# Mutating a minibinder against an ester cyclase

The target was an ester cyclase from Hyphomicrobiales, possibly a single domain of it.

Target sequence: MSHQTEIVTLFYKAMWDHADKSLIPTIFHEDFTFRGSLGPVLTGHDQFAGYVDYVTGALGSYTSDILELVEQDNRVAGRLRFHGFHKGELFGFAPTGKHVAWQGAPFFTFEGDKVRDLWVLGDVHGLIEQLKANQVAWTPGSA

Starting binder, 63 residues: GLKVKEVIVDKDAPPKELAELVKEWSEEADVVVFNYIDEEGKKIAEEVKKNNPQYNIEVREKQ

Predicted complex (target, then binder):
Amino acid sequence: MSHQTEIVTLFYKAMWDHADKSLIPTIFHEDFTFRGSLGPVLTGHDQFAGYVDYVTGALGSYTSDILELVEQDNRVAGRLRFHGFHKGELFGFAPTGKHVAWQGAPFFTFEGDKVRDLWVLGDVHGLIEQLKANQVAWTPGSA
Amino acid sequence: GLKVKEVIVDKDAPPKELAELVKEWSEEADVVVFNYIDEEGKKIAEEVKKNNPQYNIEVREKQ
Repeated sequence: MSHQTEIVTLFYKAMWDHADKSLIPTIFHEDFTFRGSLGPVLTGHDQFAGYVDYVTGALGSYTSDILELVEQDNRVAGRLRFHGFHKGELFGFAPTGKHVAWQGAPFFTFEGDKVRDLWVLGDVHGLIEQLKANQVAWTPGSA
Repeated sequence: GLKVKEVIVDKDAPPKELAELVKEWSEEADVVVFNYIDEEGKKIAEEVKKNNPQYNIEVREKQ
């Protein structure tokens, strides 16, 4: 496993899976740029730490599945599945406790041993359709 | 090899929804792994496993 794929694995399977924000400076340059699977565009460690809090506050048992990775030069791209239980407000939807999942395609650009840019296109439409369906499936008073 | 599906189990994991996830995943996976990250999550994972003996569930500490 290359150092770059080790860092990508650390990012998903340690930082995200444990919500361990102490790993952020190990993975990312101080002024790195980020577009997340859910759409936010951010710069730097502090803004990204806030994004981690938002995601893990909305989704309990948050889990990242690395489905595949490809590497060329200073770039790593992948196919990921993200999932969790809807425990907090997400896209304006109140929590249902239901399991939700979506896929994303990250593109990491490395500068030396750290990530300079991470761009992720995520299936936000698919996630929102799940959130809508989970609300409609609840009958008033059926809880 | 075996088809494995995994989920993180923490203190906020809802036992009913976790059991439903196991039912769904067992249709296509040979084993479902609960990776607990805290003591409360471990208790939840073990209880769901105990209450659902028809499924192949393994409880492991998240690495």

The target site spanned strands (including Thr63, Arg81, His83, Phe85, Lys98 and His99), loops (including Ser61 and Lys87) and the helical residues Lys13, Asp17 and His18. All structures and outcomes here were computed, not measured, and real binding may differ. Each trial mutated the template, meaning the best design so far.

## Trial 1: glutamate 6 to arginine, tryptophan 25 to histidine

Glu6, on the binder's first strand, grazed target Thr63, Asp65 and His83. Trp25, on its first helix, rested against His83. The predicted verdict was strongly destabilizing for binding. Neither replacement held a steady contact, and binder Ile8 lost its backbone hydrogen bond to target Thr63, suggesting that the strand had shifted.

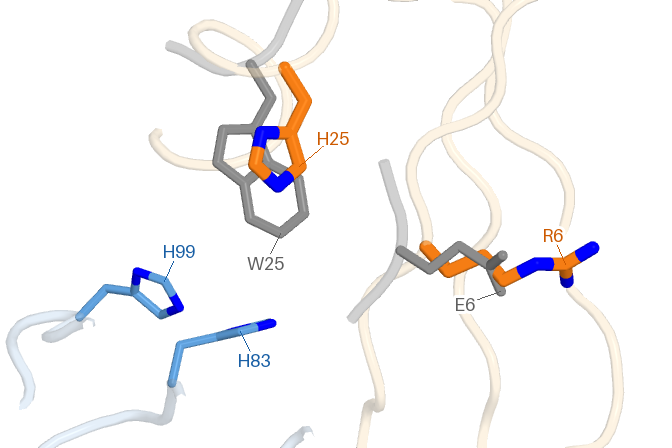
Glutamate 6 to arginine and tryptophan 25 to histidine, old side chains gray and new orange, with target His83 and His99 in blue. These views use one predicted model apiece and draw its polar contacts as dashes; only those that persist from model to model count as bonds in the text.

## Trial 2: glutamate 17 to arginine, asparagine 35 to phenylalanine

In the binder's helix, Glu17 lay against target Phe85 and Gly97 and formed a salt bridge with Lys98. Asn35, on the second strand, had no steady contact. The variant was predicted to enhance affinity and became the template. Arg17 traded the salt bridge for hydrogen bonds to the target backbone at Thr96 and Gly97, and binder Glu6 gained a salt bridge with target Lys13. These bonds may explain the gain, although Phe35, still without steady contact, could have helped indirectly.

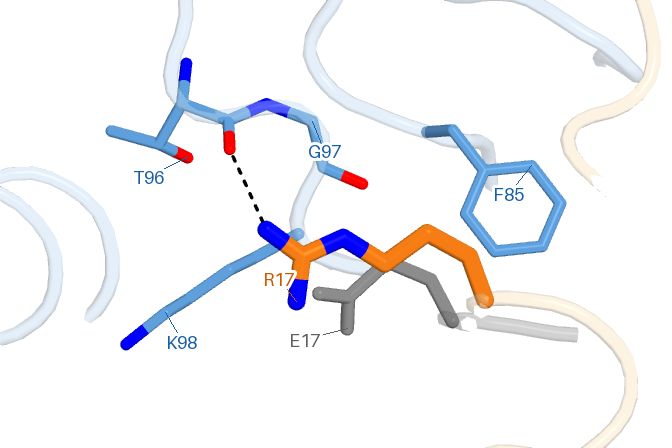
Glutamate 17 to arginine, with target Phe85, Thr96, Gly97 and Lys98.

## Trial 3: glutamate 6 to alanine, tryptophan 25 to serine

Binder Glu6 paired with target Lys13 and bonded through its backbone to His83, while Trp25 covered target His83 and His99. The model indicated a probable large impairment. It could not place the variant confidently, perhaps because such small side chains supplied neither the charge nor the aromatic surface.

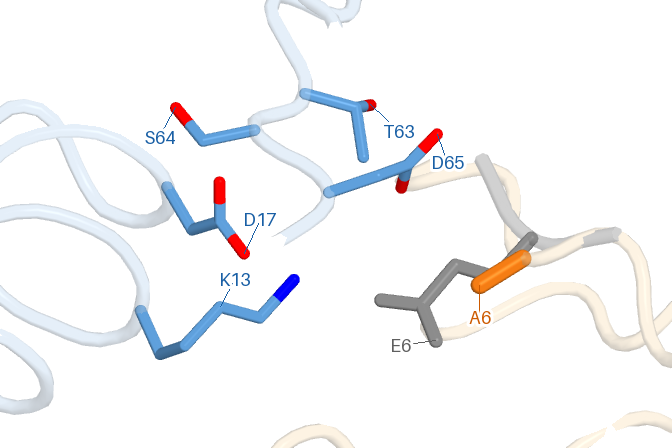
Glutamate 6 to alanine, overlaid on the template's pose, with target Lys13, Asp17 and Asp65.

## Trial 4: isoleucine 8 to valine, lysine 62 to tyrosine

Ile8, on the binder's first strand, touched target Asp17 and made backbone hydrogen bonds to Ser61 and Thr63. Lys62, in the binder's tail, bonded to the backbone of target Lys13 and paired with Asp17. The computed verdict was strongly destabilizing for binding. No reliable pose emerged. Valine offers less packing and tyrosine lacks the positive charge, so either could have been responsible.

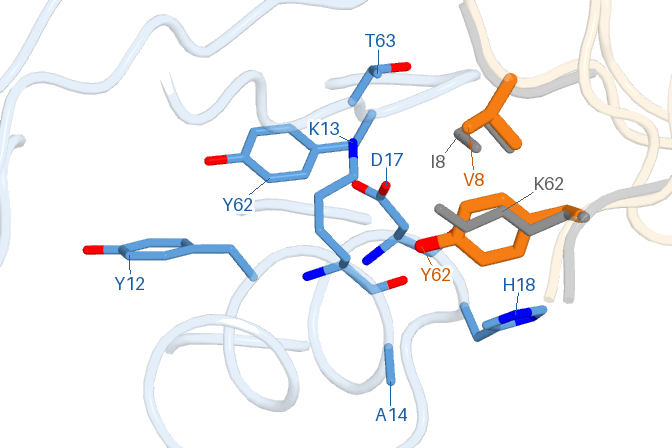
Isoleucine 8 to valine and lysine 62 to tyrosine, overlaid on the template's pose, with target Lys13, Asp17, His18 and Thr63.

## Trial 5: valine 7 to alanine, leucine 18 to alanine

The binder's strand residue Val7 leaned on target His83, and its helix residue Leu18 on target Phe85. The change was expected to reduce affinity. Both alanines only brushed those rings, and binder Ile8 lost its backbone bond to target Ser61, consistent with a looser fit.

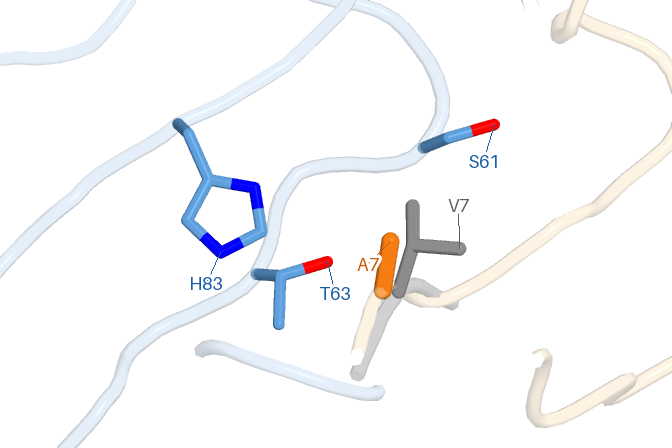
Valine 7 to alanine, with target Ser61, Thr63 and His83.

## Trial 6: valine 7 to threonine, alanine 13 to leucine

Binder Val7 met target His83, and Ala13, in the following loop, scarcely reached target Ser61. The prediction was a probable large impairment, with no dependable pose. Leucine may have crowded the loop, but there were no contacts to confirm this.

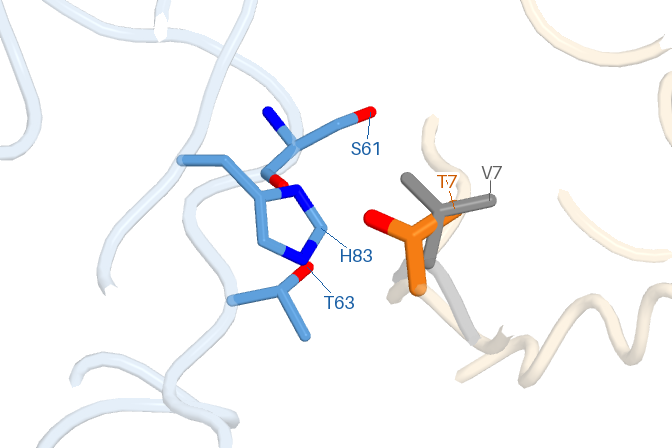
Valine 7 to threonine, overlaid on the template's pose, with target Ser61, Thr63 and His83.

## Trial 7: lysine 5 to methionine, valine 7 to glutamate

On the binder's strand, Lys5 sat near the similarly charged target Arg81, and Val7 against His83. The pair was modelled as strongly destabilizing for binding, and its placement was uncertain. Any relief of repulsion may have been outweighed by putting a carboxylate in a packed position.

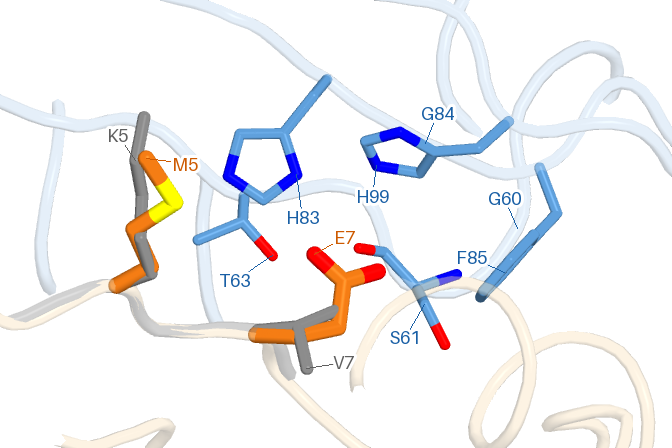
Lysine 5 to methionine and valine 7 to glutamate, overlaid on the template's pose, with target Ser61, Thr63 and His83.

## Trial 8: proline 14 to phenylalanine, arginine 17 to glutamate

Pro14, in the binder's loop, touched target Phe85, and Arg17 bonded to the target backbone at Thr96 and Gly97. Predicted affinity fell sharply. Phe14 additionally reached target Lys87 and Gly97, and Glu17 exchanged the backbone bonds for the Lys98 salt bridge. The wider contact did not rescue the variant, possibly because proline's rigidity had shaped the loop.

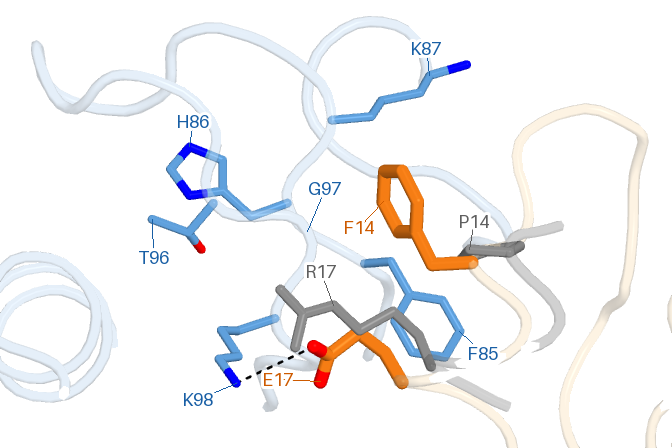
Proline 14 to phenylalanine and arginine 17 to glutamate, with target Phe85, Lys87, Gly97 and Lys98.

## Trial 9: lysine 5 to arginine, valine 7 to serine

Binder Lys5 and Val7 still faced target Arg81 and His83, respectively. The model indicated a probable improvement, and the variant became the template. Arg5 lay against target Arg81, while Ser7 only skimmed Ser61, Thr63 and His83. Flat guanidinium groups can stack despite their like charges, a plausible reason for the gain, though neither mutation was tested alone.

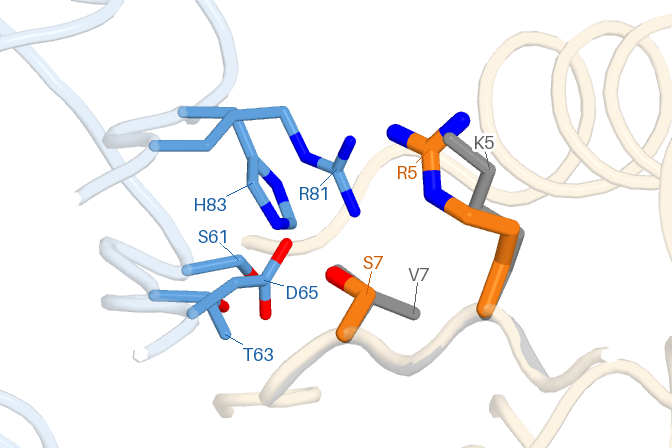
Lysine 5 to arginine and valine 7 to serine, with target Thr63, Arg81 and His83.

## Trial 10: arginine 17 to threonine, leucine 21 to asparagine

Along the binder's helix, Arg17 contacted target Phe85 and Thr96 through Lys98, and Leu21 met target His99. The predicted verdict was strongly destabilizing for binding. Thr17 kept only Phe85, Asn21 still touched His99, and binder Glu6 lost its backbone bond to target His83. Threonine was probably too short, and asparagine perhaps too polar.

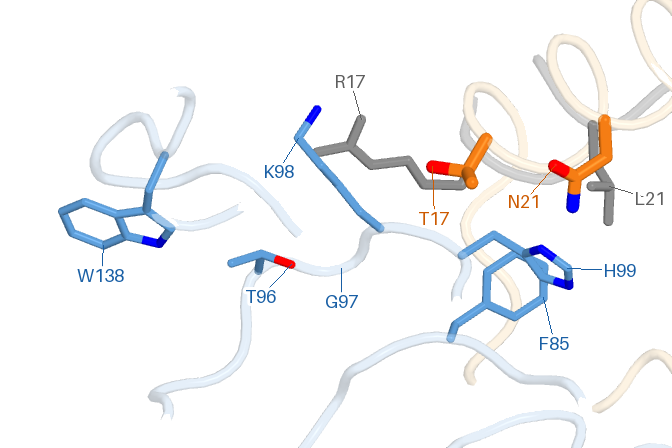
Arginine 17 to threonine and leucine 21 to asparagine, with target Phe85, Lys98 and His99.

## Trial 11: aspartate 10 to tyrosine, leucine 21 to asparagine

Asp10, in the binder's loop, hydrogen-bonded to both the backbone and side chain of target Ser61, while Leu21 contacted target His99. The variant was expected to reduce affinity greatly, and no convincing pose was found. Bulky tyrosine may have disrupted the Ser61 bonds, although asparagine 21 was again a suspect.

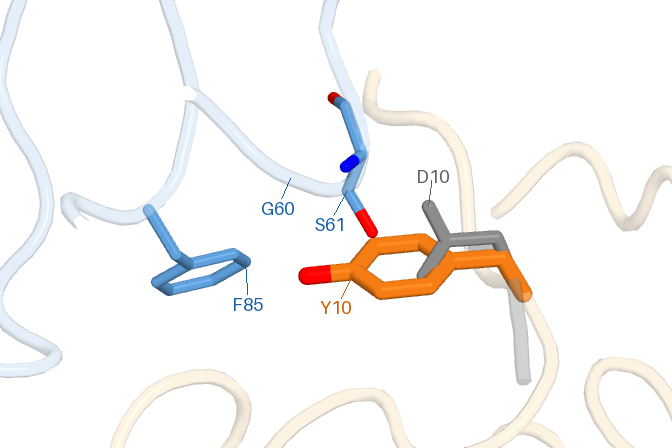
Aspartate 10 to tyrosine, overlaid on the template's pose, with target Gly60, Ser61 and Phe85.

## Trial 12: arginine 17 to glutamate, leucine 21 to valine

Binder Arg17 bonded to the target backbone at Thr96 and Gly97, and Leu21 rested on target His99. The prediction was a probable improvement, making this the template. Glu17 regained the Lys98 salt bridge, Val21 touched both Phe85 and His99, and binder Asp12 and Ala13 settled against target Lys87 and Phe85, respectively. The smaller valine may have let the binder sit closer. The same reversal at position 17 had appeared in trial 8, so its partner mutation or the changed template evidently mattered.

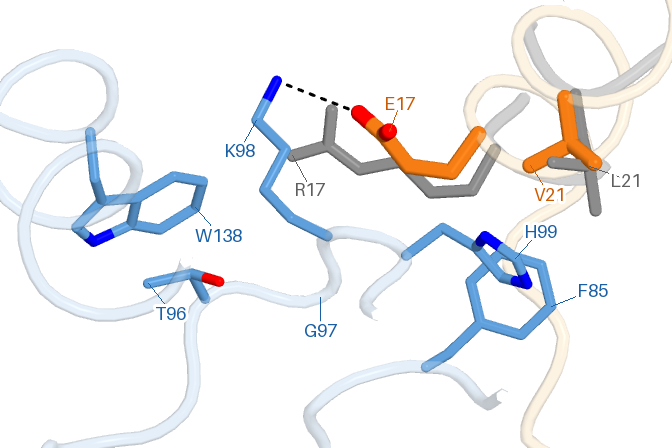
Arginine 17 to glutamate and leucine 21 to valine, with target Phe85, Lys98 and His99.

## Trial 13: aspartate 10 to proline, glutamate 17 to aspartate

Binder Asp10 bonded to target Ser61, and Glu17 reached target Phe85 and Lys98. The computed verdict was strongly destabilizing for binding, with no trustworthy pose. Proline lacks a backbone hydrogen donor and aspartate is shorter than glutamate, so both attachments may have suffered.

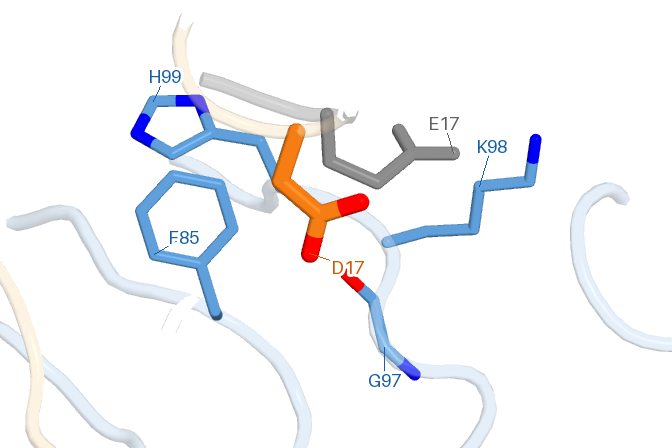
Glutamate 17 to aspartate, overlaid on the template's pose, with target Phe85 and Lys98.

## Trial 14: proline 14 to tyrosine, glutamine 63 to lysine

Binder Pro14 lay on target Phe85, and the terminal Gln63 grazed target His18. The change was predicted to reduce affinity. Tyr14 added contact with target Gly97 and Lys63 remained peripheral, but binder Val21 lost touch with Phe85. The larger ring may have nudged the helix away.

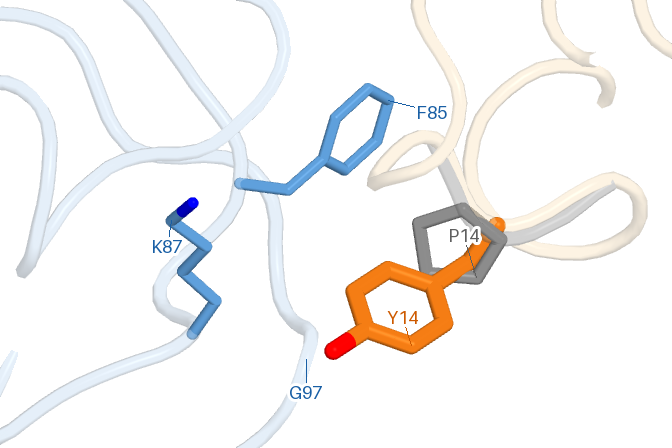
Proline 14 to tyrosine, with target Phe85, Lys87 and Gly97.

## Trial 15: aspartate 10 to histidine, glutamate 17 to leucine

Binder Asp10 and Glu17 engaged target Ser61 and Lys98, respectively. The model indicated a probable large impairment and could not settle on a pose. Leucine cannot form a salt bridge, and histidine may have fitted poorly against Ser61.

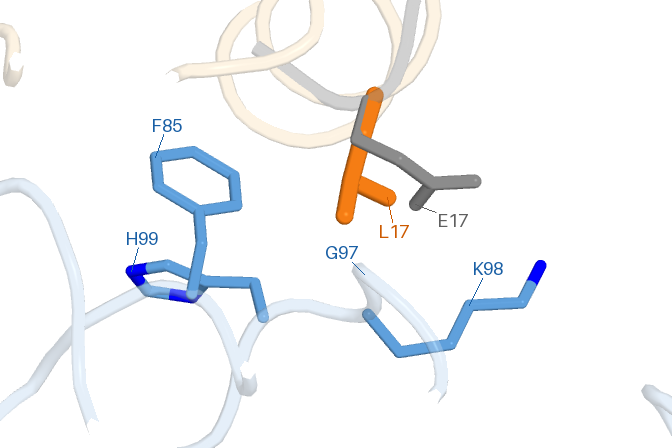
Glutamate 17 to leucine, overlaid on the template's pose, with target Phe85 and Lys98.

## Trial 16: arginine 5 to aspartate, leucine 18 to phenylalanine

Binder Arg5 lay against target Arg81, and Leu18 against target Phe85. The predicted verdict was strongly destabilizing for binding. Despite its complementary charge, Asp5 made no steady contact. Phe18 still met Phe85, and binder Glu17 gained a bond to the backbone of target His99. However, binder Glu6 and Ile8 lost backbone bonds to target His83 and Ser61, suggesting a displaced strand.

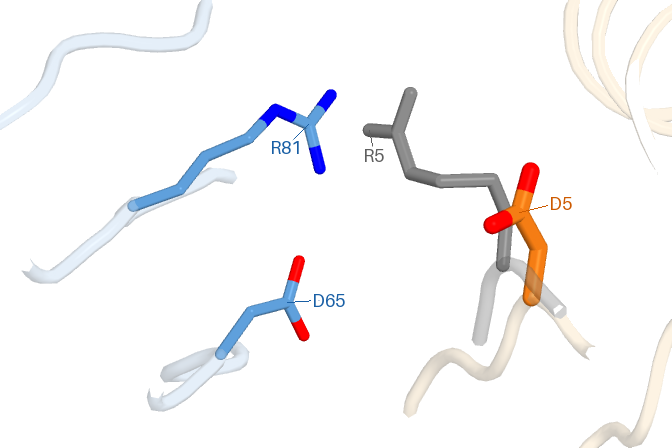
Arginine 5 to aspartate, with target Asp65 and Arg81.

## The final design

The best design came from trial 12 and was predicted to bind far better than the start. It carried lysine 5 to arginine, valine 7 to serine, leucine 21 to valine and asparagine 35 to phenylalanine.

Final sequence: GLKVRESIVDKDAPPKELAEVVKEWSEEADVVVFFYIDEEGKKIAEEVKKNNPQYNIEVREKQ

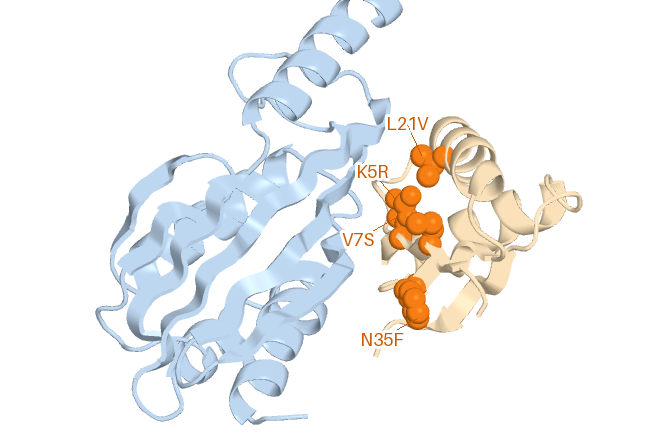
The final complex, target pale blue and binder pale orange, with side chains that differ from the start as orange spheres.

## What this target wants from a binder

Because mutations came in pairs, these preferences are inferences. The predictions favored a binder strand and loop hydrogen-bonded through Glu6, Ile8 and Asp10 to target His83, Thr63 and Ser61, with arginine at binder position 5 against target Arg81. They also favored nonpolar cover for target Phe85, His83 and His99, supplied by rigid Pro14, aliphatic Leu18 and Val21, and aromatic Trp25. Salt bridges joined binder Glu6, Asp12, Glu17 and Lys62 to target Lys13, Lys87, Lys98 and Asp17, respectively. Binder position 17 suited a long charged side chain of either sign.

The predictions disfavored binders that replaced Asp10, shrank Trp25, or carried an aromatic ring at position 14 or asparagine at 21. At position 7, serine was the only replacement found in an improved variant, a preference the contacts did not explain.